Student: The target is a B3/B4 tRNA-binding domain-containing protein.

Target sequence: MSTLHPQFEPLTYRLAWNGDFKLTPPRPERAELTEDRKKAVRSLLRAGGYKPSGRGRPASESLVKAFQEERFPQIHPVVDFFNWLSMETGLPISVLDHDLVVGDWEFRLGQPGESYIFNPSGQELKVEGLLLLADQDGATGSPVKDAQRTKISESTRNFLVVVWGTADLPESLARAAKEIEEWAPRLHLVSLS

Starting nanobody, numbered sequentially along the chain: EVQLAESGGGLVEPGGSLRLSCAASGRFFRLLDIGWGRQAPGKQRELVATISDDGDTEYVDSVKGRFTISRDNAKNTVYLQMNSLKPEDTAVYYCNANDFSSPSFTKGSWGQGTQVTVSS

Computed backbone of the complex, before any changes:
Amino acid sequence: MSTLHPQFEPLTYRLAWNGDFKLTPPRPERAELTEDRKKAVRSLLRAGGYKPSGRGRPASESLVKAFQEERFPQIHPVVDFFNWLSMETGLPISVLDHDLVVGDWEFRLGQPGESYIFNPSGQELKVEGLLLLADQDGATGSPVKDAQRTKISESTRNFLVVVWGTADLPESLARAAKEIEEWAPRLHLVSLS
Amino acid sequence: EVQLAESGGGLVEPGGSLRLSCAASGRFFRLLDIGWGRQAPGKQRELVATISDDGDTEYVDSVKGRFTISRDNAKNTVYLQMNSLKPEDTAVYYCNANDFSSPSFTKGSWGQGTQVTVSS
């Protein structure tokens, strides 16, 4: 009996981009992950028995650590915006190359023995019981790490964005939706149906 | 970016031990997931051991129980203790570093390698 967390409430967006790398997204000014936000996101990840720790921690916690070490990433205007939003809301966010997604996609829990490669070096994330997004070829991303197979590159122009939200953080969800609506035009992102 | 320098390779008899070191330069060592890969002649490079920024380790089955990876954040150094070495462990061993801070866009680095030869 593997069911998604009853409070799981994702936001999903399909966004087309014109490739303007000169755009300047917002930058974080502070980085504290409150205990309430941390607990809510970790609870979301534990629903299927997954244990978030180490490299299996929520991506939002890794961003906070990077900010605290004065190494918040500045890589790509679209990714940088969503990393900023993850910091502001405490919610993990995946930014995938939609052109690399195969067929329909669904949210599900990872199966026993399931893993995926998450970086160019070939490292694997074991995802048994973890909330993830899957297409017809398997996992594409999770609140922890995006799969290498569908990861964005400098040539990506069509994004699939997942805000890994929970009804336990309704202000964070509302903030995420509001900021995406306000910033998408400024970043030359166009919503697709 | 991060620069990686391996040392500690050499020639050893079967059953012997070696300790490899990987010195990493750069201010953000504490953010890195660091590992060791190896490449035997005619084969693809494979990761054999990794250690995350907070100390979680992973090993491929062929080295479990024989190899131990560890990190010393004060020295910006990662070690691979290799015990009970076998001729099939003969390879060039490469240090590998990956940045964990961005889930959506990552770039990894590899060192120049150090030769490990286990005599047959």

Nothing here is measured; all structures and effects on binding are a model's predictions.

The first step is D54→S + S101→P. In the binder, CDR2's D54 rests against target G54, and CDR3's S101 against target P73. Good idea or bad idea for binding?

Tutor: Bad idea; predicted binding drops sharply, and no reliable pose emerges. Proline may restrict the CDR3 backbone, though this step cannot separate the two changes.

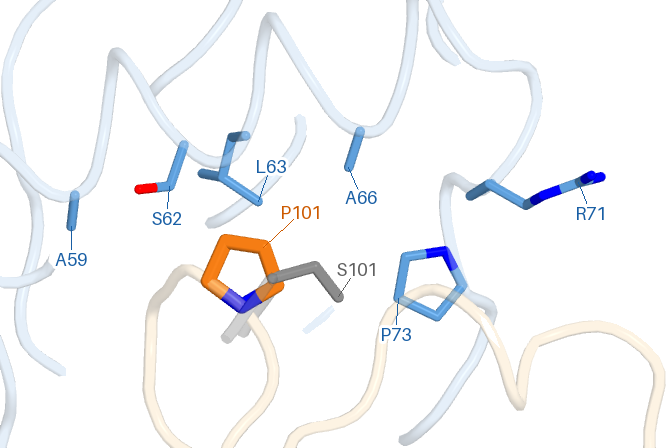
S101→P near target R71 and P73, with the old side chain gray, the new one orange and target residues blue. These views use one predicted model apiece and draw its polar contacts as dashes; the text follows the consensus of the predictions, so the two can differ.

Student: Is L31→M + F105→Y favourable or unfavourable? L31 in CDR1 touches target K65, A66, E69 and R71; F105 in CDR3 touches target I75, I152 and S153.

Tutor: Favourable in the prediction, so this becomes the current lead. M31 loses target K65, Y105 loses target S153, and binder T106 gains target N119. Tyrosine keeps a ring against both isoleucines, but the contacts don't explain the gain.

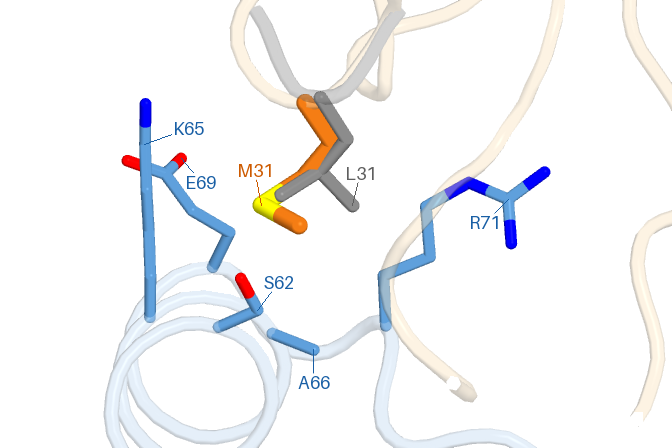
L31→M with target A66, E69 and R71.

Student: Would N96→F + P103→L, both in CDR3, strengthen the grip? N96 hydrogen-bonds to target S121; P103 touches target A59 and pairs backbones with target D146.

Tutor: No, the modelled grip is far weaker. L103 keeps proline's contacts and adds others, including target I93 and V144, while F96 meets S121 without a hydrogen bond. Binder S102 and S104 lose packing, suggesting that the added bulk displaces the loop.

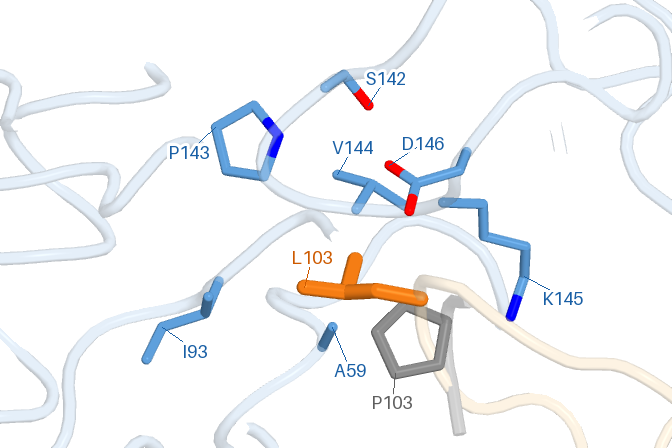
P103→L with target A59, I93, V144 and D146.

Student: Binder R30 in CDR1 and D99 in CDR3 form salt bridges with target E69 and R71, respectively. Following R30→L + D99→S, how does the binder compare with the current lead?

Tutor: It is predicted to bind far worse, with no dependable placement. Removing both charges probably costs it the pairing with this oppositely charged patch.

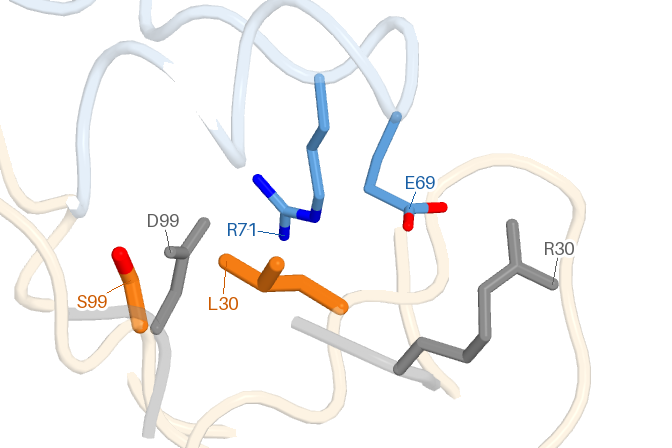
R30→L + D99→S laid onto the earlier pose, with target E69 and R71.

Student: D33→E + D99→N: good idea or bad? CDR1's D33 pairs with target R55, and D99 with target R71.

Tutor: Bad idea; computed binding falls steeply, leaving the pose uncertain. Asparagine keeps aspartate's shape without its charge, which may be the problem, though the longer E33 could contribute.

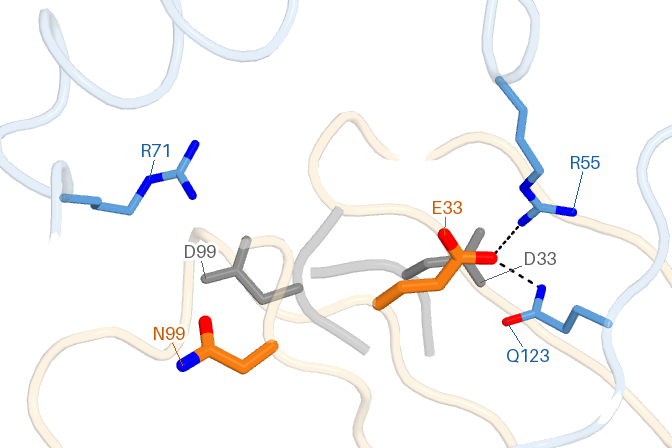
D33→E + D99→N with target R55, R71 and Q123.

Student: State whether F28→D + E58→W + Y105→T is favourable. CDR1's F28 lies against target R71, CDR2's E58 forms a salt bridge with target R55, and Y105 covers target I75 and I152.

Tutor: Strongly unfavourable, as modelled, with no clear pose. Two aromatic contacts and a charge go at once, so any of them could be responsible.

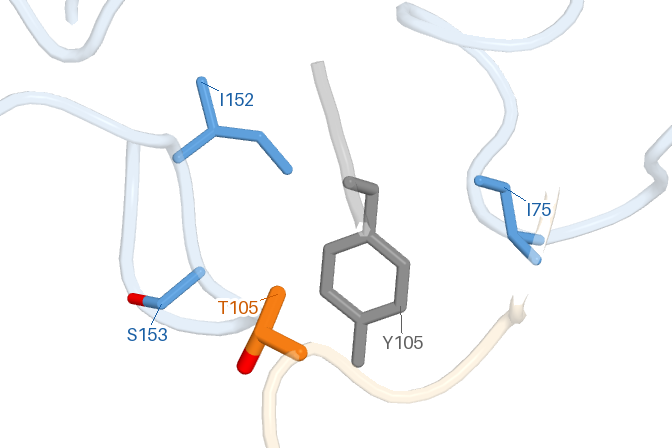
Y105→T laid onto the earlier pose, with target I75, I152 and S153.

Student: Would D33→E + S101→L tighten the grip? D33 pairs with target R55, and S101 touches target P73.

Tutor: No, predicted binding stays roughly where it was, and the current lead stands. E33 keeps the salt bridge and hydrogen-bonds to target Q123; L101 shifts to target I75. Glutamate seems tolerated, which points to D99→N as the earlier culprit.

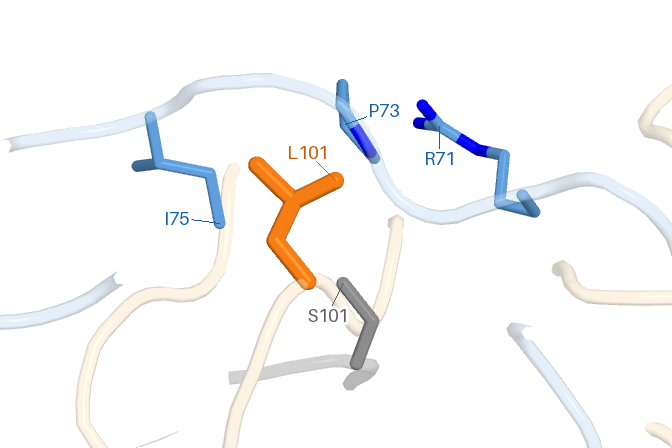
S101→L with target P73 and I75, the old binder laid onto the new pose.

Student: How does the binder compare after D33→R + D54→E + S102→P? The aspartates pair with target R55 and R57, respectively; CDR3's S102 touches target P73 and hydrogen-bonds to target N83.

Tutor: It is expected to bind much worse, and cannot be placed reliably. R33 may repel target R55, while proline lacks serine's hydrogen-bonding hydroxyl.

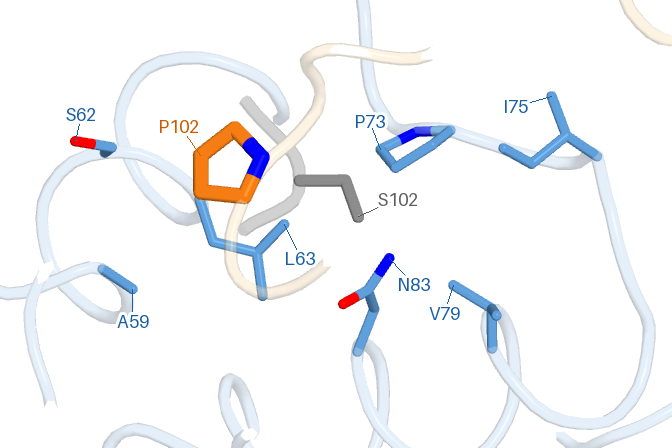
S102→P with target P73, V79 and N83.

Student: D99→P + S101→V + T106→S: good idea or bad? D99 pairs with target R71 and S101 meets target P73. T106 touches target N119 and P120 and hydrogen-bonds to target K151.

Tutor: Bad idea; predicted binding drops. V101 reaches target I75 and N83, and S106 keeps P120 and K151, but P99 has no lasting contact. Salt bridges to target E69 and R55 also disappear, suggesting a disturbance beyond CDR3.

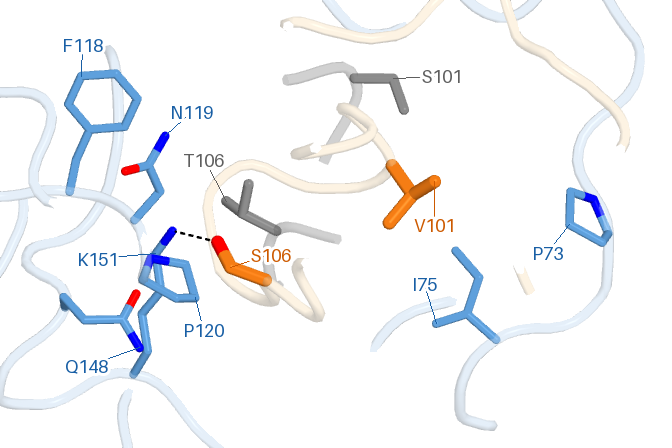
T106→S + S101→V with target I75, P120 and K151.

Student: Is P103→F + Y105→W favourable or unfavourable? P103 meets target A59 and D146; Y105 meets target I75 and I152.

Tutor: Very unfavourable by prediction, with no trustworthy pose. The larger rings may not fit where this loop sits.

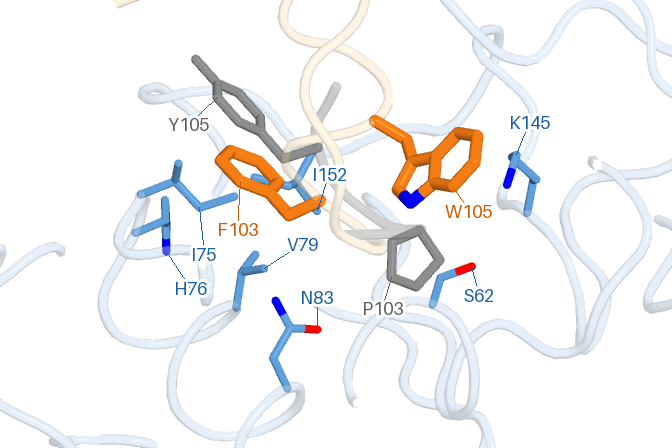
P103→F + Y105→W laid onto the earlier pose, with target S62, I75, K145 and I152.

Student: Would N98→R + S101→W + S104→A strengthen the grip? N98 hydrogen-bonds to target S121 and Q123, and S101 touches target P73. S104 touches target V79 and hydrogen-bonds to target D146 and the V95 backbone.

Tutor: No, the computed grip weakens greatly, and the pose is unresolved. Added bulk and the loss of S104's hydroxyl are both plausible causes.

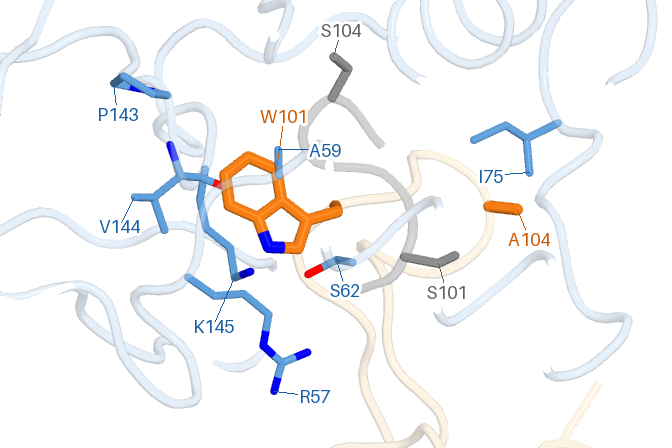
S101→W + S104→A laid onto the earlier pose, with target A59, I75 and K145.

Student: How does E58→L + S101→D + S104→A compare with the current lead? E58 pairs with target R55, S101 touches target P73, and S104 meets target V79, V95 and D146.

Tutor: It binds far worse in the model, again without a settled pose. S104→A recurs, casting suspicion on the missing hydroxyl, but both other changes alter charge and could matter too.

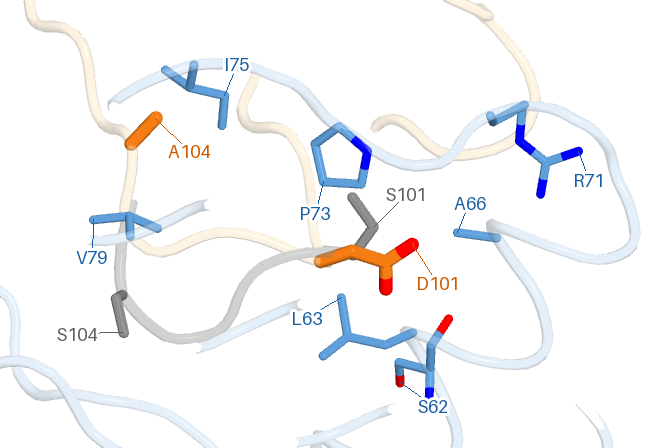
S101→D + S104→A with target P73, I75 and V79.

Student: F100→V + G108→S, both in CDR3: good idea or bad? F100 only grazes target S62 and K145, and G108 has no consistent contact.

Tutor: Good idea; predicted affinity rises, and both changes join the current lead. V100 still makes only light contact, while S108 rests on target P120 and hydrogen-bonds to target S121. That added hold may explain the gain, despite binder S104 losing its bond to target V95, though neither change appears alone.

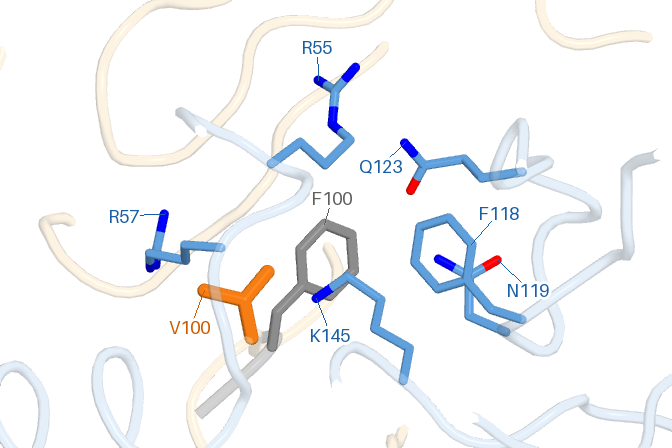
F100→V with target R57, F118 and K145.

Student: State whether D99→Y + Y105→W is favourable. D99 pairs with target R71; Y105 lies on target I75 and I152.

Tutor: The prediction is strongly unfavourable. Y99 finds no stable partner, and W105 keeps only I75. The lost salt bridge probably hurts, and tryptophan may fit the hydrophobic patch less well.

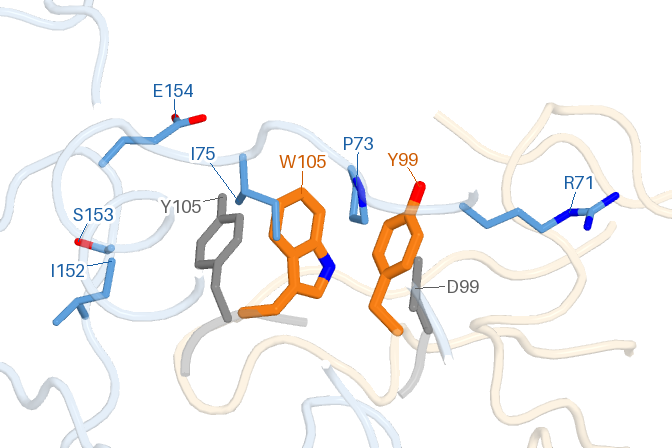
Y105→W + D99→Y with target R71, I75 and I152.

Student: Would R27→H + P103→W improve the grip? CDR1's R27 forms a salt bridge with target E70; P103 meets target A59 and D146.

Tutor: No, it weakens the modelled grip. H27 loses steady contact, and W103 moves to target F118 and K145, giving up the backbone bond to D146. Binder S102 loses its contacts too, so the large ring may be unseating the loop.

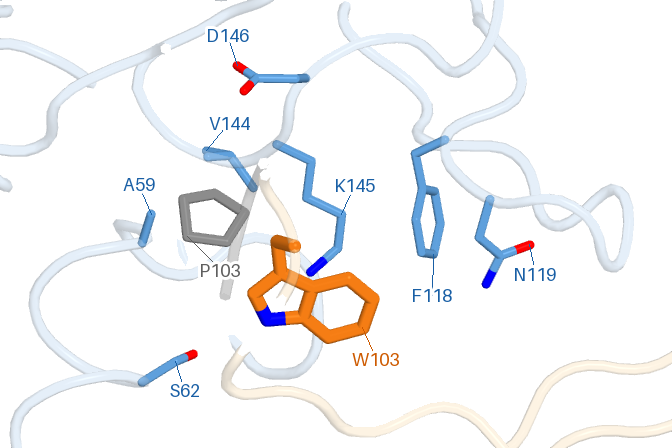
P103→W with target A59, F118, K145 and D146.

Student: Following D54→S + Y105→F, how does the binder compare? D54 pairs with target R57; Y105 touches target I75 and I152.

Tutor: It is predicted to bind comparably, so the current lead stays. S54 only brushes the target around R57, while F105 keeps both isoleucines and adds target S153. Neither that salt bridge nor tyrosine's hydroxyl seems essential, which makes S101→P the likelier problem in the first step.

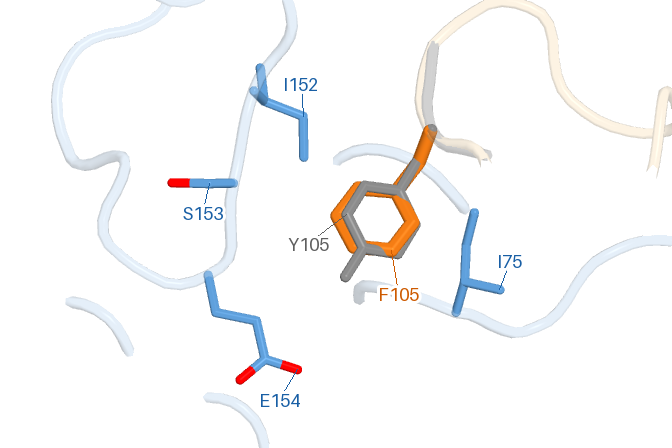
Y105→F with target I75, I152 and S153.

Student: M31→L + I34→M + D54→S: good idea or bad? M31 touches target K65, A66, E69 and R71, CDR1's I34 has no regular target contact, and D54 pairs with target R57.

Tutor: Good idea; computed affinity rises, and all three are kept. L31 touches the same residues, M34 still has no steady partner, and S54 trades the salt bridge for glancing contacts. These contacts don't explain the improvement.

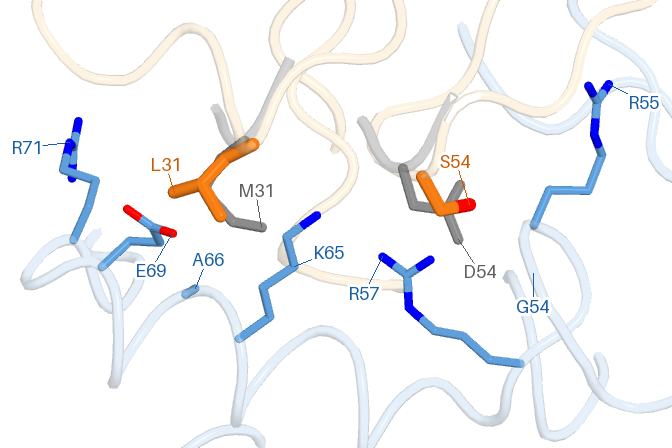
M31→L + D54→S with target R57, K65, A66, E69 and R71.

Student: Which design is best overall?

Tutor: This one, carrying I34→M + D54→S + F100→V + F105→Y + G108→S, with leucine restored at 31. It is predicted to bind far better than the start, with a confidently modelled interface.

Final sequence: EVQLAESGGGLVEPGGSLRLSCAASGRFFRLLDMGWGRQAPGKQRELVATISDSGDTEYVDSVKGRFTISRDNAKNTVYLQMNSLKPEDTAVYYCNANDVSSPSYTKSSWGQGTQVTVSS

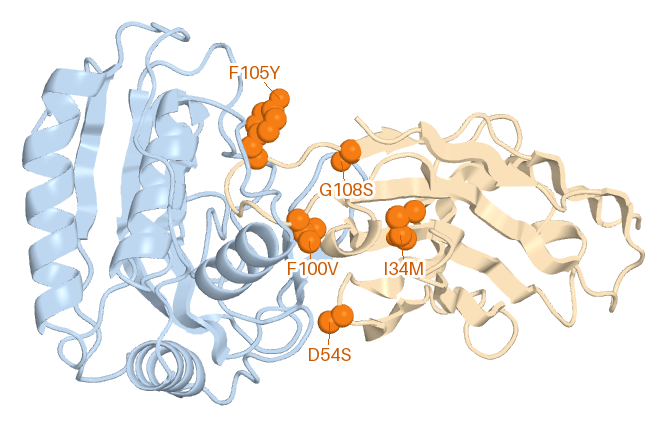
The final complex, with the target pale blue, the binder pale orange and side chains that differ from the start as orange spheres.

Student: What does this target want from a binder?

Tutor: The predictions favour a compact CDR3 tip: binder S102 hydrogen-bonding to target N83, P103 and S104 bonding to target D146, and tyrosine or phenylalanine at 105 against target I75. Small polar side chains at binder 96, 98, 106 and 108 hold target N119 to S121.

Elsewhere, they favour hydrophobic side chains at binder 28 and 31 against target R71 and the adjoining helix, an acid at binder 33 near target R55 and Q123, and binder D53 paired with target R57 and K65. Binder 54 and 100 accept smaller residues.

They disfavour bulk at binder 103, tryptophan at 105, alanine at 104 and new prolines in CDR3. Every step replacing binder D99 also fares worse, although its salt bridge is not among the final design's main contacts. Since changes always come in groups, each of these preferences is an inference.